Target sequence (polyketide cyclase/dehydrase): MARVYVSTVVNARNDRVWARVRDFNGLPNWHPAIAESRIEGGEPADKIGCVRDFRLRNGDRIREKLLGLSDYDMFCTYSILESPMGVSNYVATIRLTPVTDGDKTFLEWTAEFDCAPEREADLVASIGGGVFQGGFDALKRGFGG

Starting sequence (63-residue minibinder): VSRRYDYPTDSDEMYRLADRVVKGEASPDERERMREILARMKPAASVYLSAEQLALIRRKLAQ

Backbone model:
């Protein structure tokens, strides 16, 4: 079982950051590696069990199923149904927590998955550094810090 | 305090430099900047650029 944990602080109110992050179909709007996304079957993007089918700018296609979404607790949990990465049993969560000192947002992005042992270090680096940190860096830039 | 993440601040810059390197249009400064970006991102660069693009860019930067 491989594990990834990345966190950041965004200099914006929790409700503003959550409004952007909560859109399961919204990755192309803020994540620089994502070119396009659609929800399969035309389902609402907040329906538990809906599947986002998205393409990275590197050419990869990934299908992910929404497992949990809470506007009250401000988290989104999803699994990978299909990807070229060579992961299995992949579950990820993005969670937001308000930081009252300065009215900022603390974000955590976690994943757990299985993979071939020789692939673990590279996958942890690409998921953690490329996807999670890269997405967080773009959120920070978009909100001014 | 040393910085932990040296990811480029603007992915548009990275994509723009990659295109210029591939086309043979990059200045020496642009080539060096592209080398710096790739070194900071390894192996995370594969999230943003395909294996074919990375191999081509690396060949061009070695010339």

The site on the target comprised a helical stretch from D122 to R141, loop residues H31, P32, A33, R57 and N58, and strand residues Y5, V6 and L56. The helical stretch was rich in glycine, leaving its backbone accessible to binder side chains. Every structure and binding outcome described here was computed rather than measured.

In the starting model, binder helix 3 supplied most of the interface. Its P43 rested on target D122 and A125, V47 on target S126, G130 and V131, and Y48 on target P32, A33 and G130. The backbones of binder S46 and V47 hydrogen-bonded to target N58. Elsewhere, binder Y15 lay against target R57, and the binder T9 backbone hydrogen-bonded to target R141.

Each candidate was compared with the parent sequence, meaning the best design up to that point. All substitutions were in the binder.

## Candidate 1: Y15H/Y48F

With Y15H/Y48F, predicted affinity was much lower. In the parent sequence, Y15 in helix 1 lay against target R57, while Y48 in helix 3 both packed into the site and hydrogen-bonded to the backbone of target G130. The candidate could not be placed reliably on the target. Phenylalanine lacks the hydroxyl for that bond and histidine offers a smaller ring, so either substitution could have been responsible.

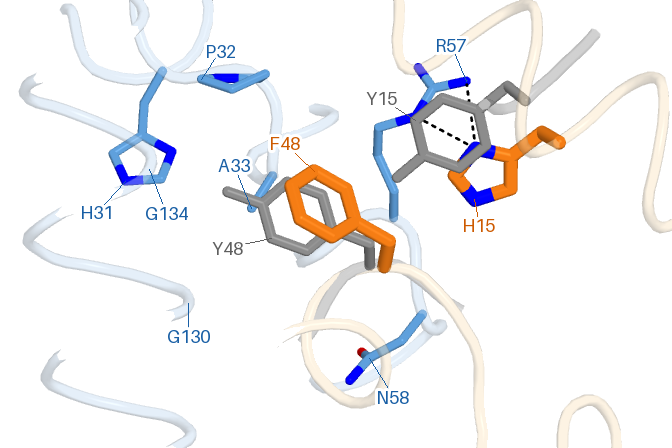
Y15H/Y48F near target P32, A33, R57 and G130, with old side chains in gray, new ones in orange and target residues in blue. These views use one predicted model apiece and draw its polar contacts as dashes; the text follows the consensus of the predictions, so the two can differ.

## Candidate 2: Y48M

Y48M was expected to reduce affinity. The tyrosine had covered target P32, A33 and G130, whereas the methionine variant had no dependable binding geometry. A flexible hydrophobic chain apparently could not replace a flat ring bearing a hydrogen-bond donor.

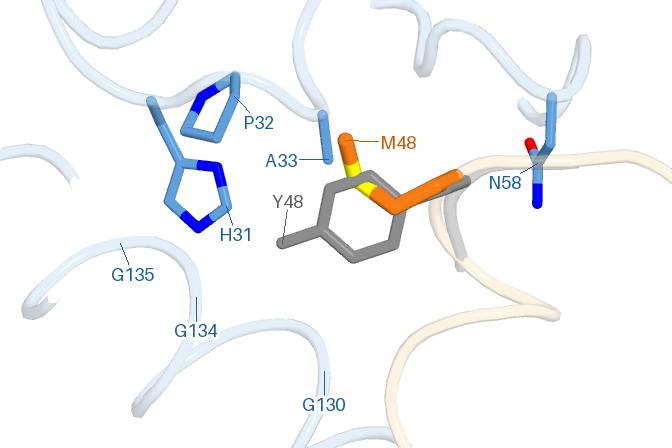
Y48M beside target P32, A33, G130 and G134.

## Candidate 3: L49Y

L49Y left predicted affinity about the same and was not carried forward. Both side chains, in the loop after helix 3, only grazed target N58. Binder Y5 gained contacts with target V6, G128 and G129, but these brought no evident benefit.

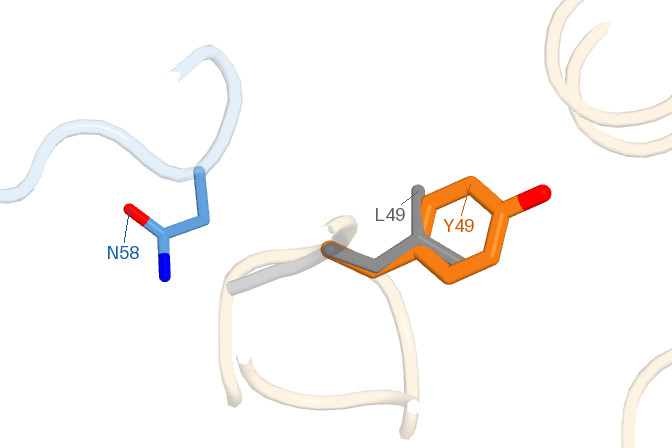
L49Y and target N58.

## Candidate 4: L49F

The modelled interface improved greatly with L49F, and this candidate became the parent sequence. Like leucine, phenylalanine scarcely reached target N58. The gains appeared at a distance, where binder R3 met target Q133 and binder Y5 met target V6 and G128.

An indirect effect on the binder's conformation was plausible, perhaps favoring a ring without a polar hydroxyl. However, tyrosine had produced similar new contacts without the improvement, so contacts alone did not explain the difference.

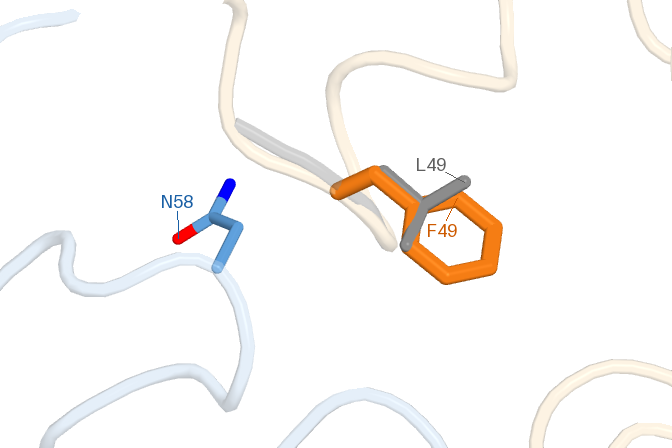
L49F and target N58.

## Candidate 5: S11A

S11A made no appreciable difference to predicted affinity, and the parent sequence was retained. Serine, in helix 1, had touched target P32 and hydrogen-bonded to target R141. Alanine kept only the proline contact, suggesting that the hydrogen bond contributed little net stability, as is common for polar groups that water can also satisfy.

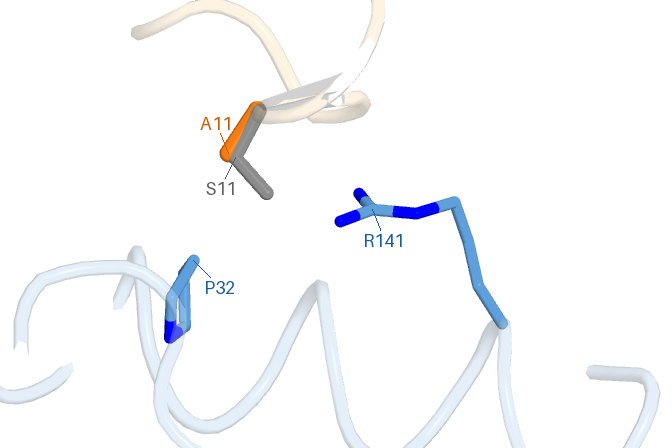
S11A with target P32 and R141.

## Candidate 6: V47R

Predicted affinity was far lower with V47R. Valine had fitted against target S126, G130 and V131 while its backbone bonded to target N58. No reliable complex was obtained with arginine, whose long, charged side chain probably suited neither the space nor the largely nonpolar surface facing this part of helix 3.

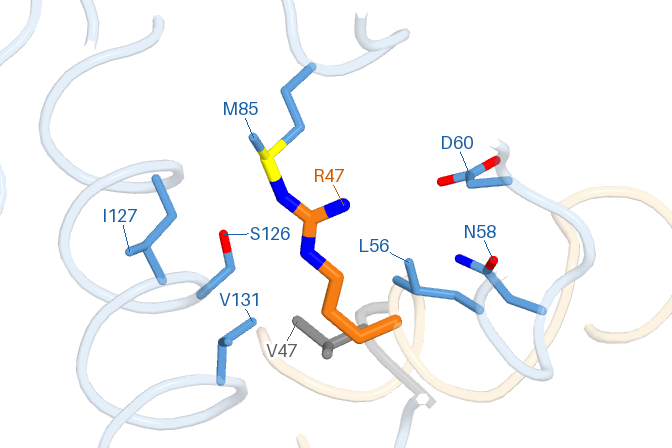
V47R among target L56, N58, S126, I127 and V131.

## Candidate 7: R4G

The modelled interface deteriorated with R4G. This arginine, in the N-terminal loop, had only brushed target Y5, and glycine made no persistent contact. Its neighbors lost more: binder R3 gave up its packing with target Q133 and its salt bridge to target D137, and binder Y5 left target V6. Glycine may have loosened the backbone that positioned them.

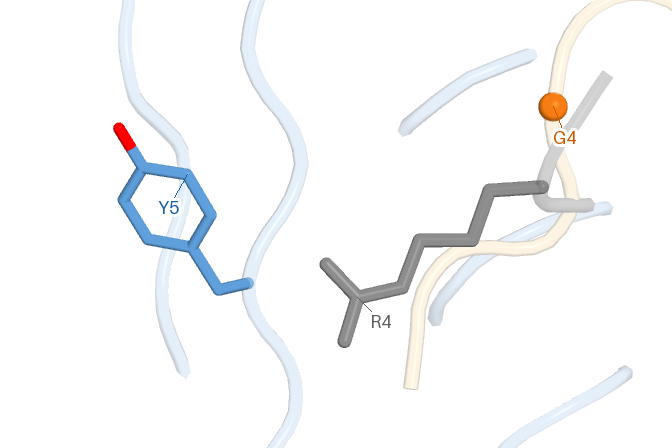
Binder substitution R4G near target Y5.

## Candidate 8: Y48L

Y48L was expected to reduce affinity sharply. Tyrosine's contacts with target P32, A33 and G130 gave way to an uncertain placement of the binder. Leucine, like methionine, has neither an aromatic face nor a hydroxyl to offer the target G130 backbone, which reinforced the inference that hydrophobicity alone was insufficient here.

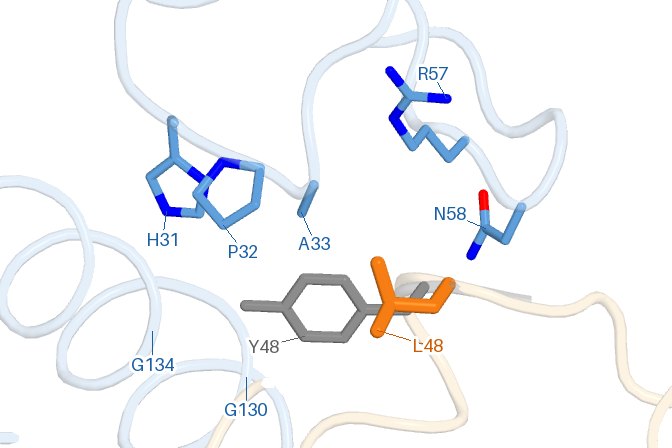
Y48L near target H31, P32, A33 and G130.

## Candidate 9: Y7S/Y15R

Combining Y7S and Y15R gave a much lower predicted affinity. Loop residue Y7 had rested on target G129 and Q133, and Y15 on target R57, but the candidate had no well-defined bound position. Two aromatic surfaces were removed and a positive charge was introduced near a target arginine. These effects could not be separated.

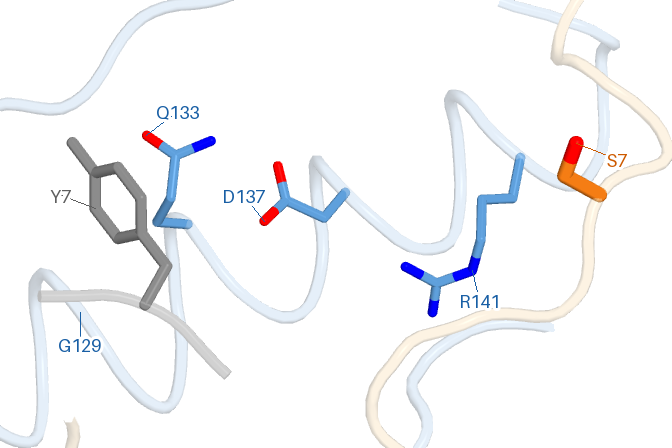
Y7S, overlaid on the parent's pose, with target G129, Q133, D137 and R141.

## Candidate 10: Y15E

With Y15E, the modelled interface deteriorated severely. Glutamate might in principle have paired with target R57, yet no credible bound arrangement emerged. Tyrosine can lay its broad ring against an arginine side chain, and the result suggested that this packing mattered more than an opposite charge.

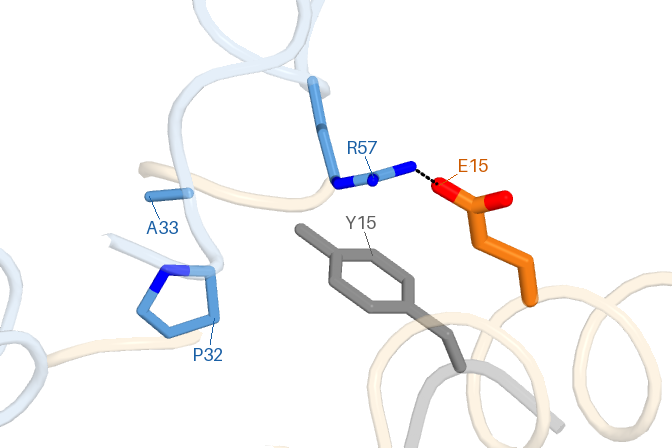
Y15E with target P32, A33 and R57.

## Candidate 11: Y7G/S11Y

Y7G/S11Y was expected to enhance affinity, and both substitutions were carried forward. Glycine surrendered the contacts that Y7 had made with target G129 and Q133. At position 11, tyrosine kept the contact with target P32 and extended to target G134, while the serine's hydrogen bond to target R141 disappeared. That arginine now formed a salt bridge with binder D10.

A broad ring suits the exposed backbone at a helical glycine, and a more flexible loop may have helped binder D10 reach its partner. Neither substitution was tested alone, so the gain could be assigned only to the pair.

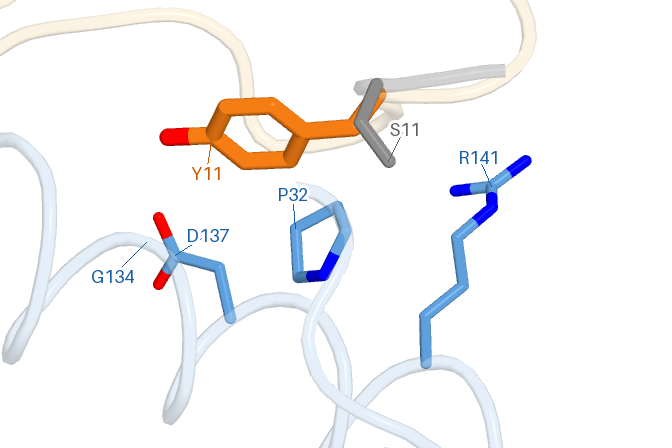
S11Y near target P32, G134, D137 and R141.

## Candidate 12: D10Q

Predicted affinity was lower after D10Q. The loop aspartate had packed against target R141 and formed a salt bridge with it, whereas neutral glutamine made only glancing contact with target D137 and R141. The binder shifted, bringing its T9 against target R141 and drawing its Y5 away from target V6, G128 and G129. The charge pair thus appeared to help anchor the loop.

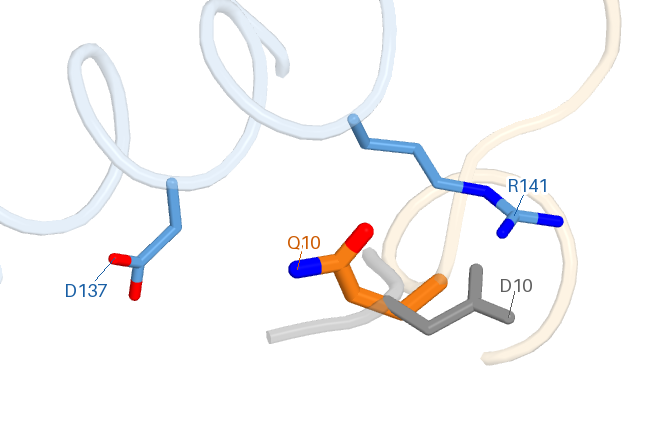
D10Q beside target D137 and R141.

## Candidate 13: R3S

R3S reduced the expected affinity. In the model of this parent sequence, R3 had no lasting target contact, and serine made none either, so direct contacts did not explain the result. Binder Y5 again lost target V6, which pointed tentatively to a disturbance of the N-terminal loop.

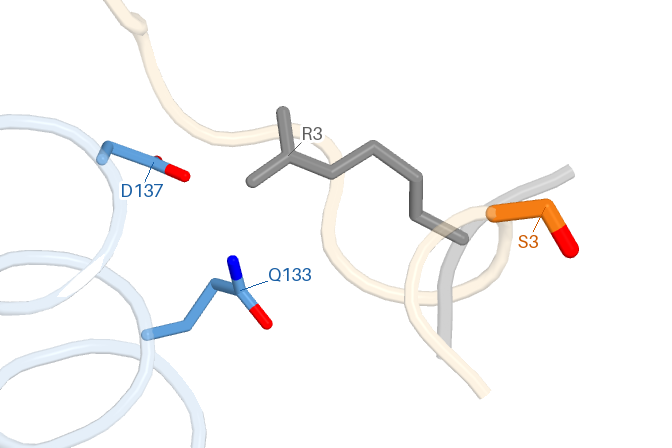
R3S with target Q133 and D137.

## Candidate 14: P43L

Predicted affinity was higher with P43L, which entered the parent sequence. Proline, in helix 3, had by this stage contacted only target A125. Leucine reached both D122 and A125 of the target, and neighboring binder A44 settled against target G129. The longer side chain probably covered the target helix more fully, and removing proline's backbone constraint may also have helped.

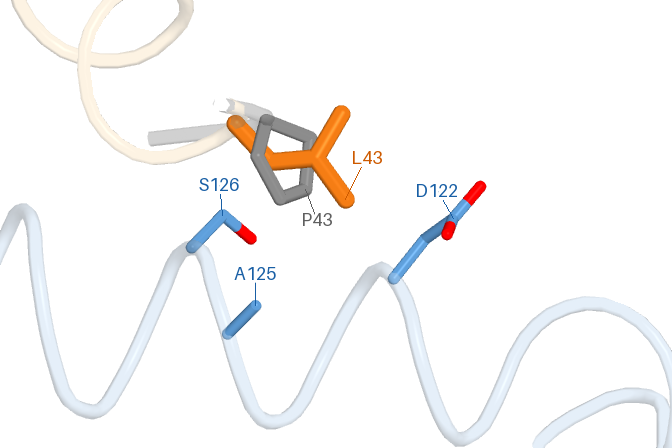
P43L beside target D122, A125 and S126.

## Candidate 15: T9I/Y11A

The modelled interface deteriorated with T9I/Y11A. Loop position 9 stayed at the margin of target D137 and R141, while alanine at position 11 retained target P32 but lost target G134. Binder P8 gained a contact with target D137, but binder R3 lost its interactions with target Q133 and D137, and binder Y5 left target V6. Either the missing ring or the rearranged loop could have accounted for the decline.

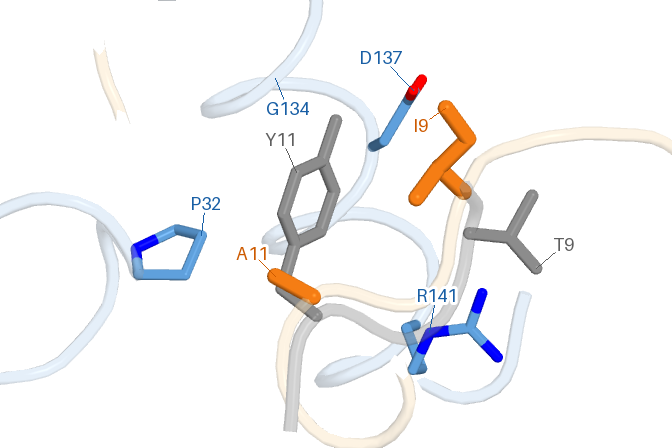
T9I/Y11A with target P32, G134, D137 and R141.

## Candidate 16: Y15D/V47N

Y15D/V47N was expected to reduce affinity greatly. It replaced the ring lying on target R57 with a short acid, and the valine facing target S126, G130 and V131 with a polar amide. The binder's position became unreliable. This agreed with the earlier sensitivity of both positions, although the share of each was unknown.

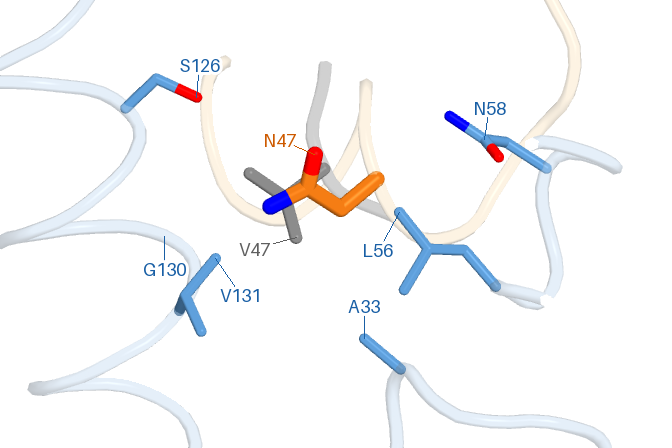
V47N among target N58, S126, G130 and V131.

## Candidate 17: T9I/E32A

For T9I/E32A, predicted affinity was lower. Position 32, in helix 2, had no stable target contact before or after, and position 9 still only skimmed target D137 and R141. The loop changed as it had with T9I/Y11A: binder P8 met target D137, binder R3 lost target Q133 and D137, and binder Y5 lost target V6. This recurrence implicated the shared T9I, although that substitution was never tested alone.

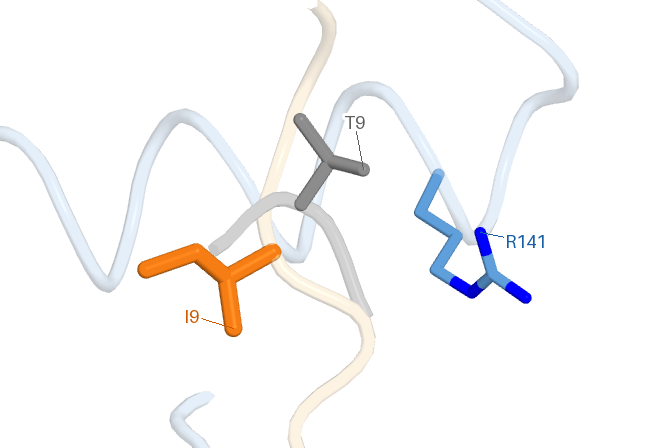
T9I near target R141.

## Final design

Candidate 14 was the best overall. It carried Y7G/S11Y/P43L/L49F relative to the start, had a much higher predicted affinity, and formed a confidently modelled interface.

Final sequence: VSRRYDGPTDYDEMYRLADRVVKGEASPDERERMREILARMKLAASVYFSAEQLALIRRKLAQ

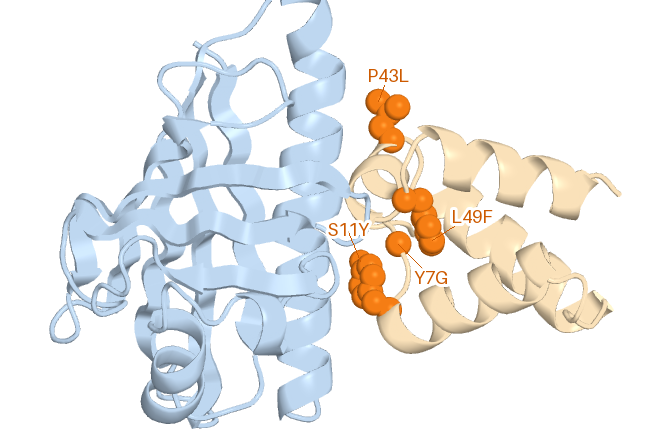
The final complex, with the target in pale blue, the binder in pale orange and the side chains that differ from the start as orange spheres.

## Features favored by the target

The predictions favored a core of binder Y48, V47 and Y15. Tyrosine at position 48 covered target P32 and A33 and hydrogen-bonded to the target G130 backbone. A compact nonpolar residue at 47 fitted against target S126, G130 and V131, with the binder backbone at 46 and 47 bonded to target N58. Tyrosine at 15 provided a flat surface for target R57.

Around this core, the models favored leucine at 43 against target D122 and A125, an acidic residue at 10 opposite target R141, and tyrosine at 11 over target P32 and G134, in combination with glycine at 7. Phenylalanine was preferred at 49 despite little direct contact. In the final N-terminal loop, binder R3 paired with target D137, and binder Y5 lay across target V6, G128, G129 and Q133.

The predictions argued against aliphatic replacements for binder Y48, arginine at 47, glutamate at 15 and loss of the charge at 10. Evidence against other polar residues at 15 and 47, and against isoleucine at 9, came only from paired substitutions. The models also favored keeping binder R3 and R4, since shortening either lowered predicted affinity even when it made little contact itself.